Design review of a nanobody against the CpcG1 linker domain

Target, the PBS-linker domain of the phycobilisome rod-core linker polypeptide CpcG1 from Nostoc sp.: SSQNQRVEGYEVPNEDTPTIYRLAAAIDDADVDAIIWAGYRQIFSEHLIIKSNRQSFLESQLRNRAINVRDFIRGLGKSEVYRTQVADLNSNYRLVDITLKRFLGRAAYNQDEEIAWSIVIGSQGLHGFIDALLDSDEYRENFGDDIVPYQRRRYKDRPFNLVNPRYNAYWRDRQTLNA

Starting binder, a 126-residue nanobody numbered sequentially along its chain: QVQLVESGGALVQPGGSLRLSCAASGFTSRIFAMRWYRQAPGKEREWVAAIFTLIGLATYEDSVKGRFTISRDDARNTVYLQMNSLKPEDTAVYYCAAQGRGGRFDFRGDGGYDHWGQGTQVTVSS

Predicted complex (target, then binder):
């Protein structure tokens, strides 16, 4: 067995450790290029990475440190490319699933979460949805301002029974219904 | 039978504060969103604030940002609207609305809500 049992049974054998792209670690222009391309791969996906879809203004702002990575990612999600080539081509539930994977690095936990986010889209539009994801505690805790989102590791068991029927455990655990 | 009951409306002076409550009862399924609307005499009902309960997101109309705070106490199944720095233009009947699974995804119209309360009057006057 492993010494001191510091991480016993918590690492899923079939999950890869992702390459993490962080602006604070960038030394030169090639490092910033890698961050920009990691952002495009994550947010646009590879089939949309073509010259006409480049967001030259956002790239320039990131290179000049006028914006951070979170703002760069926000810009990609609010871009005309994302709207026309991702959002407009998908139903709201499908858009939620795609966008959670790209911006939070995970699938929706259950149908209630899909419904909750689709209501946000209907009320706040695509841009409001993107802002809600980027401004969430989950995004800030996992990626902060400087890390390009990536597909996150899964625990051996998802927190299904504590979260799935009532997505926000904070609200569910603290809120007992008095009918 | 699903009911929403607003309370807390009162007459207050400009610059004052007021806390509105919306108590929900009779719900047998998850509430996905709760909103506050207001309607001044002779005007259309306008959105004020919303809380997307599962996600914990709170949003506000621009004219009330920084002055109003929406919050929820699921233990009492109650939503609150804390109103600070009140102005005469805040005078209106305030309504609470809740949406379950079957409502429309667009909350800006009346058709986007499953249930409405009766309203509570807020008057800001010297």
């Amino acid at each position: 067995s492993s010494q001191n049992q510091r991480v016993e049974g918590y690492e899923v054998p079939n999950e890869d450790t992702p390459t993490i792209y962080r602006l604070a670690a960038a030394i030169d222009d090639a490092d910033v290029d890698a961050i920009i391309w990691a952002g495009y791969r994550q947010i646009f996906s590879e089939h949309l990475i073509i010259k006409s879809n480049r967001q030259s203004f956002l790239e320039s702002q990131l290179r000049n440190r006028a914006i951070n990575v979170r703002d760069f990612i926000r810009g990609l999600g609010k871009s005309e490319v994302y709207r026309t080539q991702v959002a407009d081509l998908n139903s709201n539930y499908r858009l939620v699933d795609i966008t959670l994977k790209r911006f939070l690095g995970r699938a929706a936990y259950n149908q209630d979460e899909e419904i909750a986010w689709s209501i946000v889209i209907g009320s706040q539009g695509l841009h409001g949805f993107i802002d809600a994801l980027l401004d969430s505690d989950e995004y800030r805790e996992n990626f902060g301002d400087d890390i390009v989102p990536y597909q996150r590791r899964r625990y051996k068991d998802r927190p299904f029974n504590l979260v799935n029927p009532r997505y926000n455990a904070y609200w569910r655990d603290r809120q007992t219904l008095n009918a | 039978q699903v009911q929403l009951v607003e309370s807390g409306g009162a007459l207050v002076q400009p610059g004052g504060s007021l806390r509105l409550s919306c108590a929900a009862s009779g719900f047998t399924s998850r509430i996905f969103a709760m909103r506050w609307y207001r309607q001044a005499p002779g005007k259309e009902r306008e959105w004020v604030a919303a809380i997307f309960t599962l996600i914990g997101l709170a949003t506000y109309e621009d004219s009330v940002k920084g002055r109003f705070t929406i919050s929820r106490d699921d233990a009492r199944n109650t939503v609150y609207l804390q109103m600070n720095s009140l102005k005469p233009e805040d005078t209106a009947v305030y309504y609470c609305a809740a949406q379950g699974r079957g409502g429309r995804f667009d909350f800006r119209g009346d058709g986007g809500y499953d249930h409405w309360g009766q309203g509570t009057q807020v008057t800001v006057s010297s």

The site centred on a helical stretch of the target, running from acidic Asp112 and Glu113 through hydrophobic Ile115, Ala116, Trp117, Ile119 and Val120 to polar Ser123 and Gln124. The starting binder met it with Arg30 and Phe32 of CDR1, Phe52, Leu54, Ile55, Leu57 and Thr59 of CDR2, and Gln99, Arg101 and Phe105 of CDR3. All structures and binding effects described here were computed, not measured. Each variant was compared with the template, the best design up to that point.

With L54R introduced, predicted affinity fell sharply. The binder's Leu54 had rested against target Asp112 and Ala116, and with arginine there the complex could not be modelled reliably. The long, charged side chain may have been hard to accommodate, despite the acidic residues nearby.

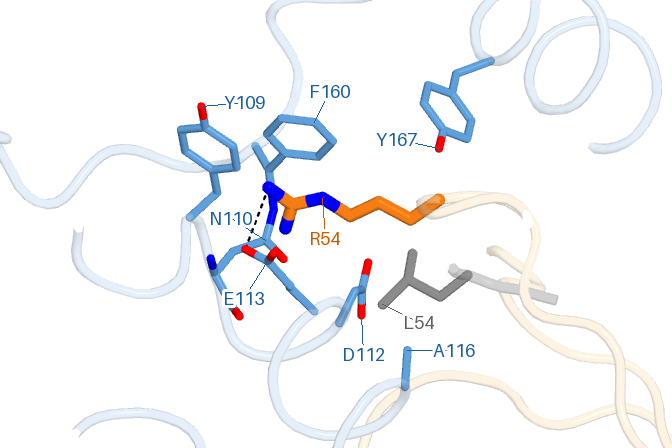
L54R near target Asp112, Glu113 and Ala116, with the old side chain in gray, the new one in orange and target residues in blue. Here and below, any dashes link polar atoms that lie close in one sampled model; only those that persist from model to model count as bonds in the text.

For F107W, predicted binding was about steady, and the template was kept. The binder's Phe107 had only grazed target Ser123, and tryptophan found no consistent partner. The pose shifted and brought binder Ile55 against target Val163, with no evident benefit.

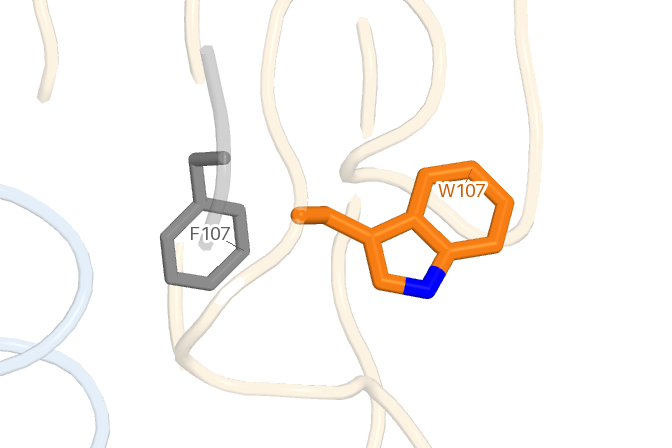
F107W, with the old binder laid onto the new pose and no target residue close enough to draw.

F107M made the nanobody a worse binder in the prediction. Methionine also lacked a lasting contact, and in the shifted pose binder Phe52 left target Ser123 while CDR1 reached target Asn178. Since tryptophan had been tolerated, an aromatic ring at 107 may help support CDR3.

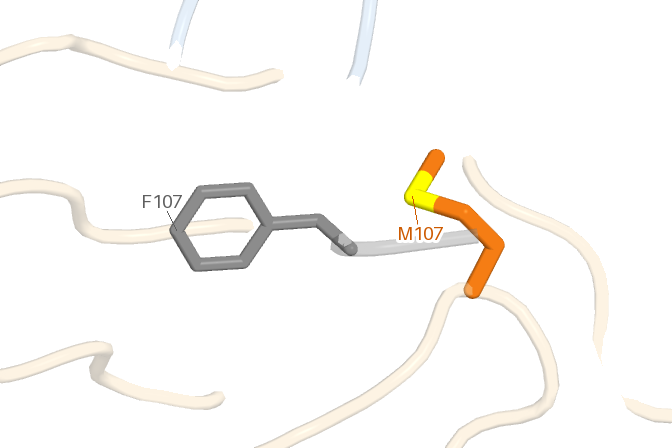
F107M, with the old binder overlaid on the new pose and no target residue within drawing range.

Together, F52L, L57Y and F107W raised predicted affinity, and this variant became the template. Binder position 52 moved from target Ile119, Val120 and Ser123 to Ala116 and Ile119, while Tyr57 kept leucine's contacts with target Val120 and Ala132. The binder's Trp107 now lay against target Ile119 and hydrogen-bonded to Ser123, although the shifted pose cost binder Arg30 its salt bridge to target Asp112. F107W alone had been neutral, so the smaller Leu52 may have made room for the indole, but no single mutation could be credited.

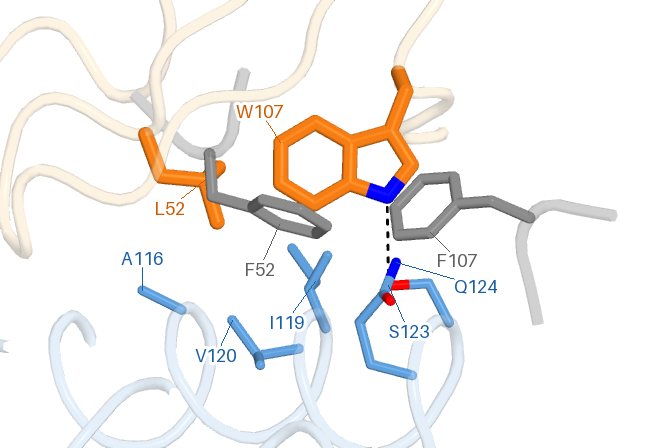
F52L and F107W beside target Ala116, Ile119, Val120, Ser123 and Gln124.

For modelled binding, T53I was slightly beneficial, and it was carried forward. Neither threonine nor isoleucine held a consistent contact with the target in this comparison. The pose shifted, but the contacts did not explain the gain.

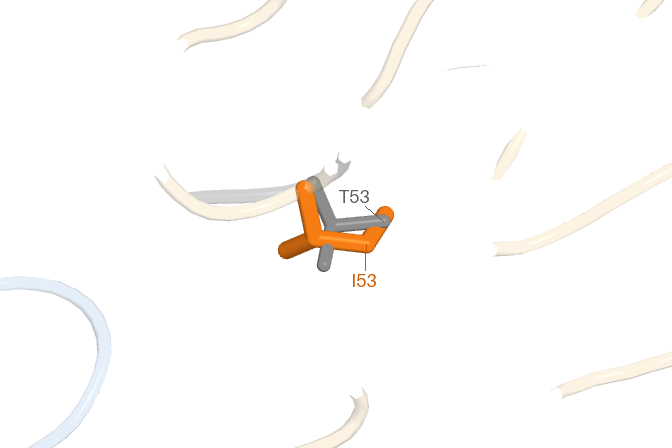
T53I, with the old binder laid onto the new pose and no target residue near enough to show.

With R30S, L52Y and L54I introduced, predicted affinity fell. The binder's Arg30, which in this template again paired with target Asp112, gave way to a serine without a partner. Binder Tyr52 reached along target Ile119, Val120 and Ser123 to hydrogen-bond with Gln124, and position 54 exchanged target Asp112 and Glu113 for Ala116. The pose was different, perhaps because a large ring at 52 competed with binder Trp107, though the three effects could not be separated.

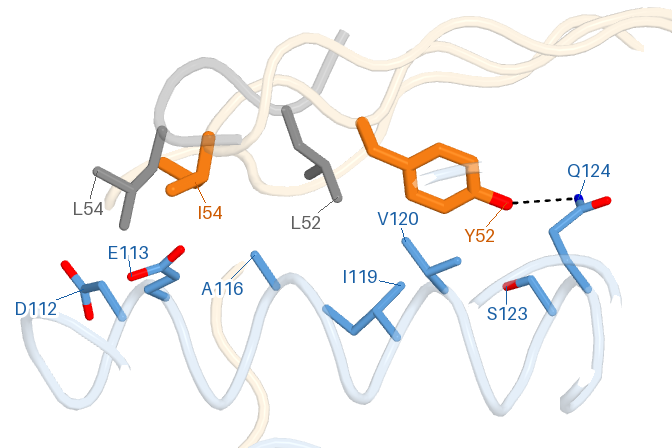
L52Y and L54I among target Asp112, Glu113, Ala116, Ile119, Val120, Ser123 and Gln124.

For I55V, computed binding was lower. Valine touched target Ala116 and Trp117 just as the binder's Ile55 had, and new CDR1 contacts with target Arg172, Gln175 and Leu177 did not compensate. Being one carbon smaller, valine probably filled this hydrophobic spot less completely.

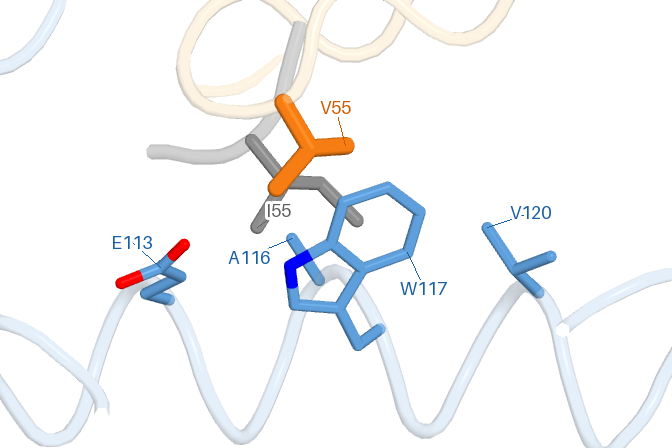
I55V beside target Glu113, Ala116, Trp117 and Val120.

G26Q, Y57H and F105P together were predicted to make the nanobody bind far worse. Binder position 26 had no regular partner before or after, His57 kept target Val120 but lost Ala132, and Pro105 gave up phenylalanine's contact with target Ile119. The binder took a different pose. Thinner hydrophobic coverage was a plausible cause, as was proline's restriction of the CDR3 backbone, but neither was tested alone.

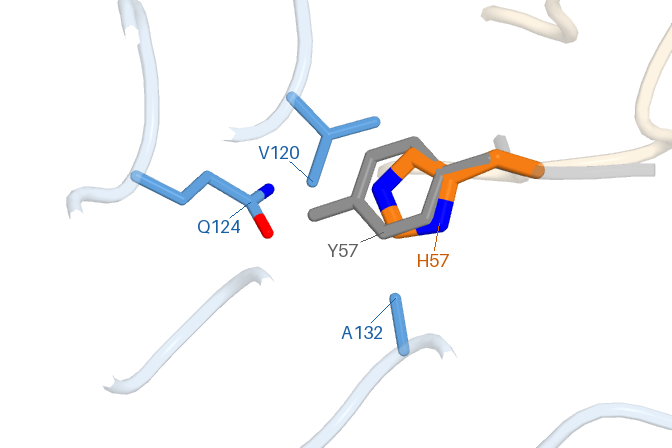
Y57H near target Val120, Gln124 and Ala132.

L54N left predicted affinity essentially unchanged and was not adopted. Where the binder's Leu54 had leaned on target Asp112 and Glu113, asparagine hydrogen-bonded to the Asp112 backbone and touched target Phe160 in a shifted pose. This acidic end of the site apparently accepted a compact polar side chain about as well as leucine.

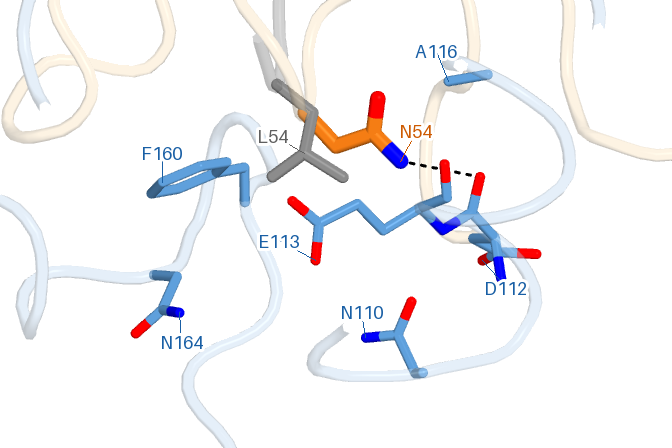
L54N among target Asn110, Asp112, Glu113, Ala116 and Phe160.

For predicted binding, L54R on this template was harmful. The binder's Arg54 formed a salt bridge with target Asp112 and touched Thr176, but it lost leucine's contact with Glu113 and, in a different pose, lay close to target Arg172. Repulsion between like charges and the cost of fitting a long side chain may have outweighed the new ion pair.

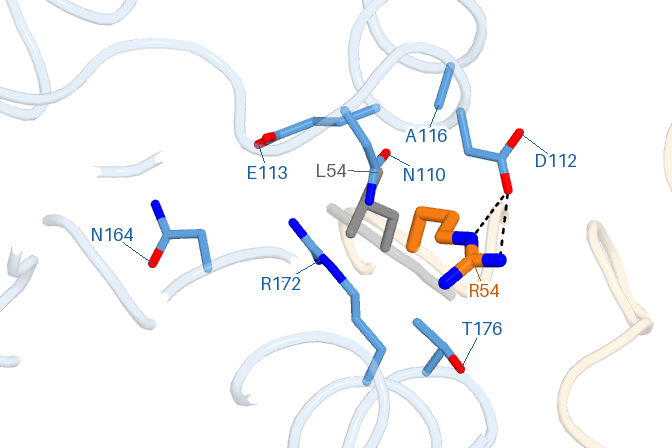
L54R with target Asp112, Glu113, Arg172 and Thr176.

With R30G introduced, predicted affinity rose slightly, and the variant became the template. The binder gave up the salt bridge from Arg30 to target Asp112, and glycine merely brushed target Leu162. That bridge was evidently dispensable. Removing the side chain or freeing the backbone may have let CDR1 settle against the target loop around Leu162 as the pose shifted.

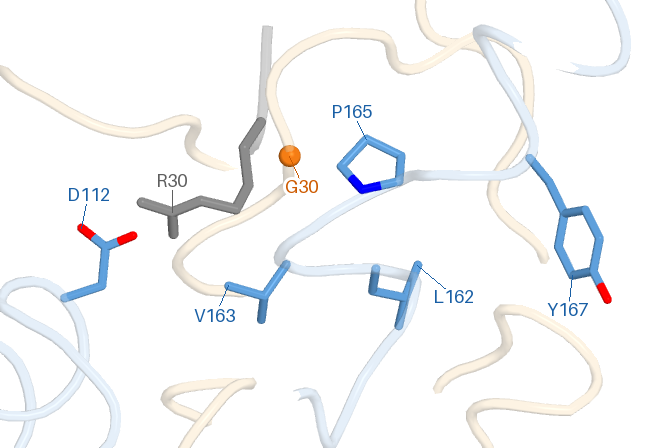
R30G near target Asp112, Leu162, Val163, Pro165 and Tyr167.

For I55W, modelled binding was far lower. The binder's Ile55 had fitted against target Glu113, Ala116 and Trp117, whereas the tryptophan variant had no trustworthy placement. Taken with the loss on valine, this suggested a closely sized space that isoleucine filled and an indole overfilled.

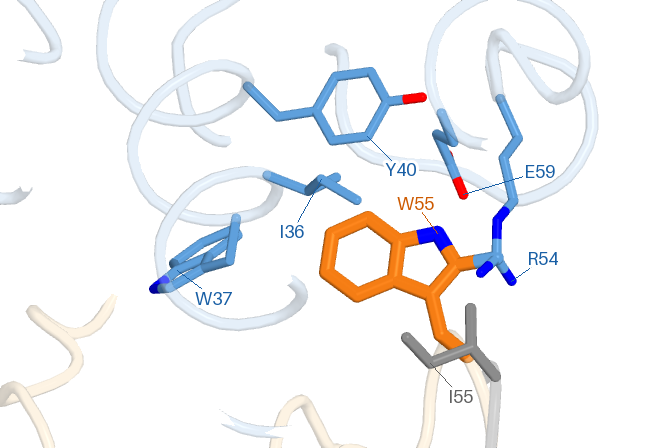
I55W, with the old binder laid onto the new pose and target Ile36, Trp37, Tyr40, Arg54 and Glu59 drawn.

I31Y made the nanobody bind worse in the model. The binder's Ile31 had shared a backbone hydrogen bond with target Leu162, and tyrosine kept no stable contact. In the shifted pose binder Leu54 also left target Glu113 and met Phe160. Although the lost bond involved only main-chain atoms, the larger ring may have kept the two backbones apart.

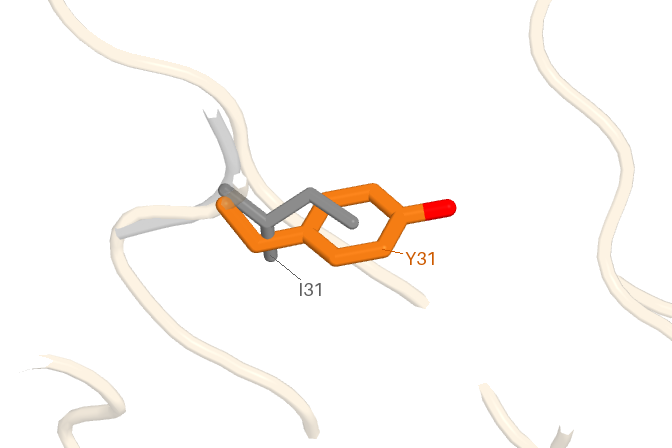
I31Y, with the old binder overlaid on the new pose and no target residue close enough to appear.

F27H kept expected affinity about the same, so the template stood. The binder's Phe27 had made only glancing contact with target Leu162, while histidine lay against target Tyr170 and formed a backbone hydrogen bond to Trp171. The binder's N-terminus also reached target Tyr170 as the pose shifted. These contacts outside the main site appeared to add little.

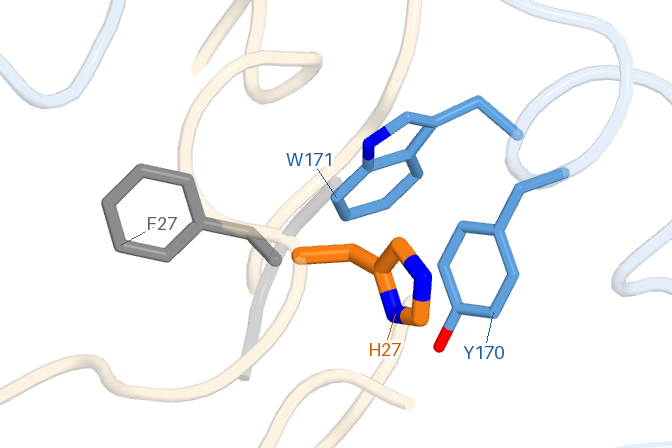
F27H beside target Tyr170 and Trp171, with the old binder laid onto the new pose.

For predicted binding, the combination of G30R, L54S and R101I was probably harmful. Binder Arg30 regained its salt bridge to target Asp112 and hydrogen-bonded to Asn161, while Ile101 lost the bridge that Arg101 had made to the same aspartate and scarcely reached it. Binder Ser54 bonded to the backbone of target Asp112 but no longer touched Glu113. With gains and losses mixed, the likely decline could not be assigned to one mutation.

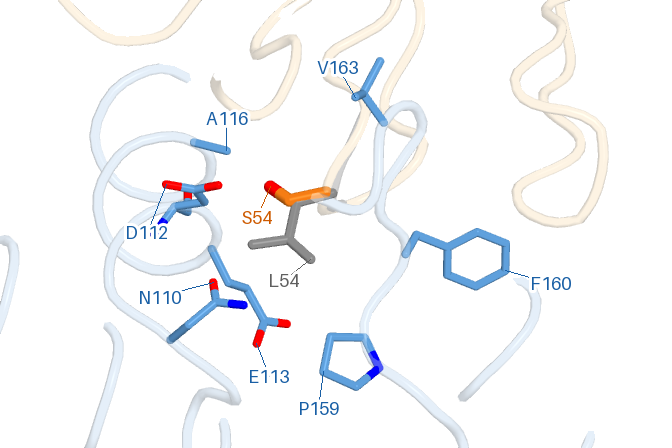
L54S among target Asn110, Asp112, Glu113, Ala116 and Phe160.

With I53T, I55V and W107L introduced, computed affinity fell steeply. The binder's Ile53, which in this template touched target Val163, became a threonine against target Phe160 and Leu162. Binder Val55 kept target Ala116 and Trp117 but lost Glu113, and binder Leu107 stayed on target Ile119 without the hydrogen bond to Ser123. Binder Phe32 also lost target Ile115. Thr53 and Val55 had each been less favorable than isoleucine in single comparisons, so several penalties probably accumulated.

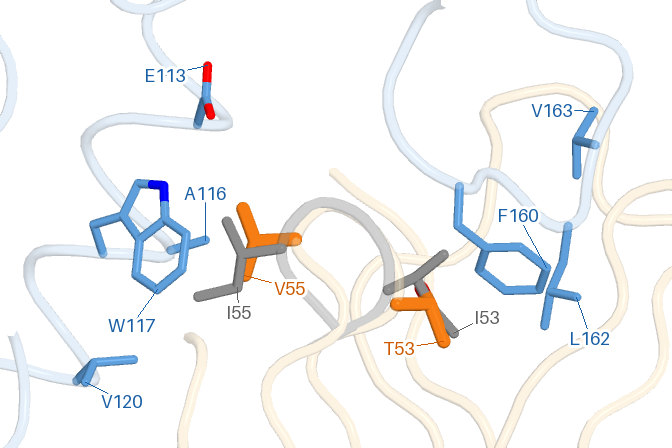
I55V and I53T with target Glu113, Ala116, Trp117, Phe160, Leu162 and Val163.

F32I, L52F and I53V together made for a far worse binder in the prediction. In the template, binder Phe32 had covered target Ile115, Ala116 and Ile119, binder Leu52 had shared the last two, and binder Ile53 had met target Val163. The variant gave no dependable complex, so its contacts could not be read. Reshaping three hydrophobic side chains at once presumably spoiled the fit.

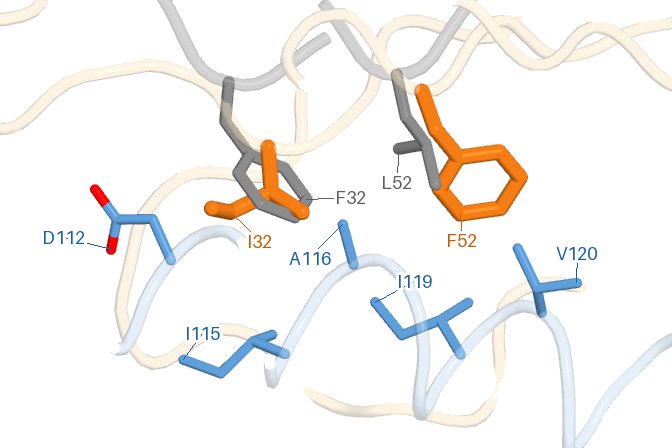
F32I and L52F near target Asp112, Ile115, Ala116, Ile119 and Val120.

R101L left modelled affinity about where it was and was not carried forward. Leucine still touched target Asp112, without the salt bridge made by the binder's Arg101. The charge at 101 may have mattered little, although new salt bridges from binder Asp74 to target Lys156 and Arg158 could have masked a loss.

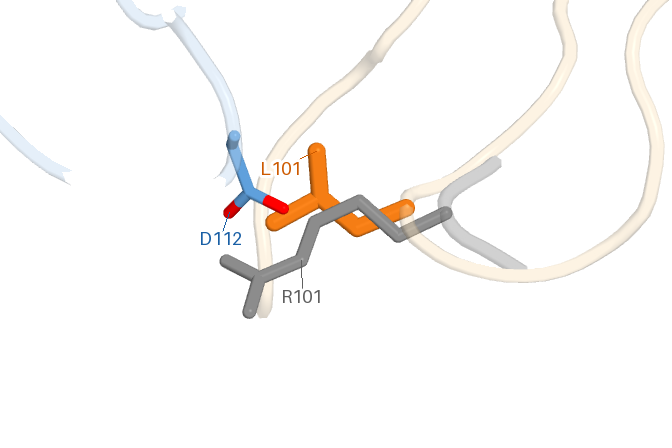
R101L beside target Asp112.

For predicted binding, the combination of T28I, I31Q and F32N was very harmful. Binder position 28 had no consistent contact either way, Gln31 lost the backbone bond to target Leu162, and Asn32 gave up all of phenylalanine's contacts with target Ile115, Ala116 and Ile119. As the pose shifted, binder Leu52 also came away from target Ala116. A small amide is a poor substitute for a ring on such a hydrophobic surface, which made F32N a likely contributor, though it was never isolated.

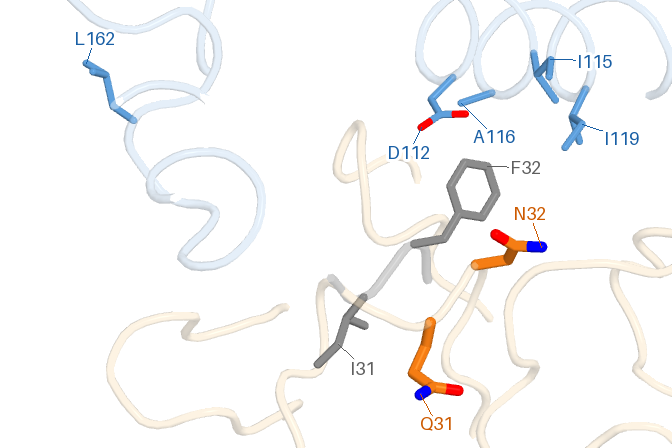
F32N and I31Q with target Asp112, Ile115, Ala116, Ile119 and Leu162.

The best design carried R30G, F52L, T53I, L57Y and F107W. It was predicted to bind far better than the start, and its interface was modelled with confidence.

Its sequence: QVQLVESGGALVQPGGSLRLSCAASGFTSGIFAMRWYRQAPGKEREWVAAILILIGYATYEDSVKGRFTISRDDARNTVYLQMNSLKPEDTAVYYCAAQGRGGRFDWRGDGGYDHWGQGTQVTVSS

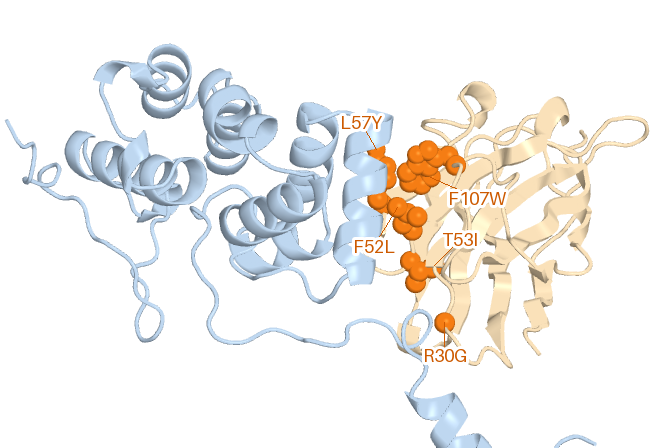
The whole final complex, with the target in pale blue, the binder in pale orange and the side chains that differ from the start as orange spheres.

Overall, the predictions favored a closely fitted hydrophobic surface over target Ile115 to Val120. On the binder this meant aromatic Phe32 and Phe105 with the smaller Leu52 around target Ile119, isoleucine at 55 against target Ala116 and Trp117, and Tyr57 across target Val120 and Ala132. Binder Trp107 added a hydrogen bond to target Ser123 when it came with Leu52 and Tyr57. Along the neighbouring target loop, Phe160 to Val163, the favored binder used the Ile31 backbone, Ile53 and framework residues Arg72, Asp74 and Asn77, with glycine slightly preferred to arginine at 30.

Binder position 54 accepted leucine or asparagine, and 101 accepted arginine or leucine, so salt bridges to target Asp112 offered no dependable predicted gain. The predictions argued against arginine at 54, valine or tryptophan at 55, tyrosine at 31 and methionine at 107, and against combinations that stripped the aromatic ring from 32, 105 or 107.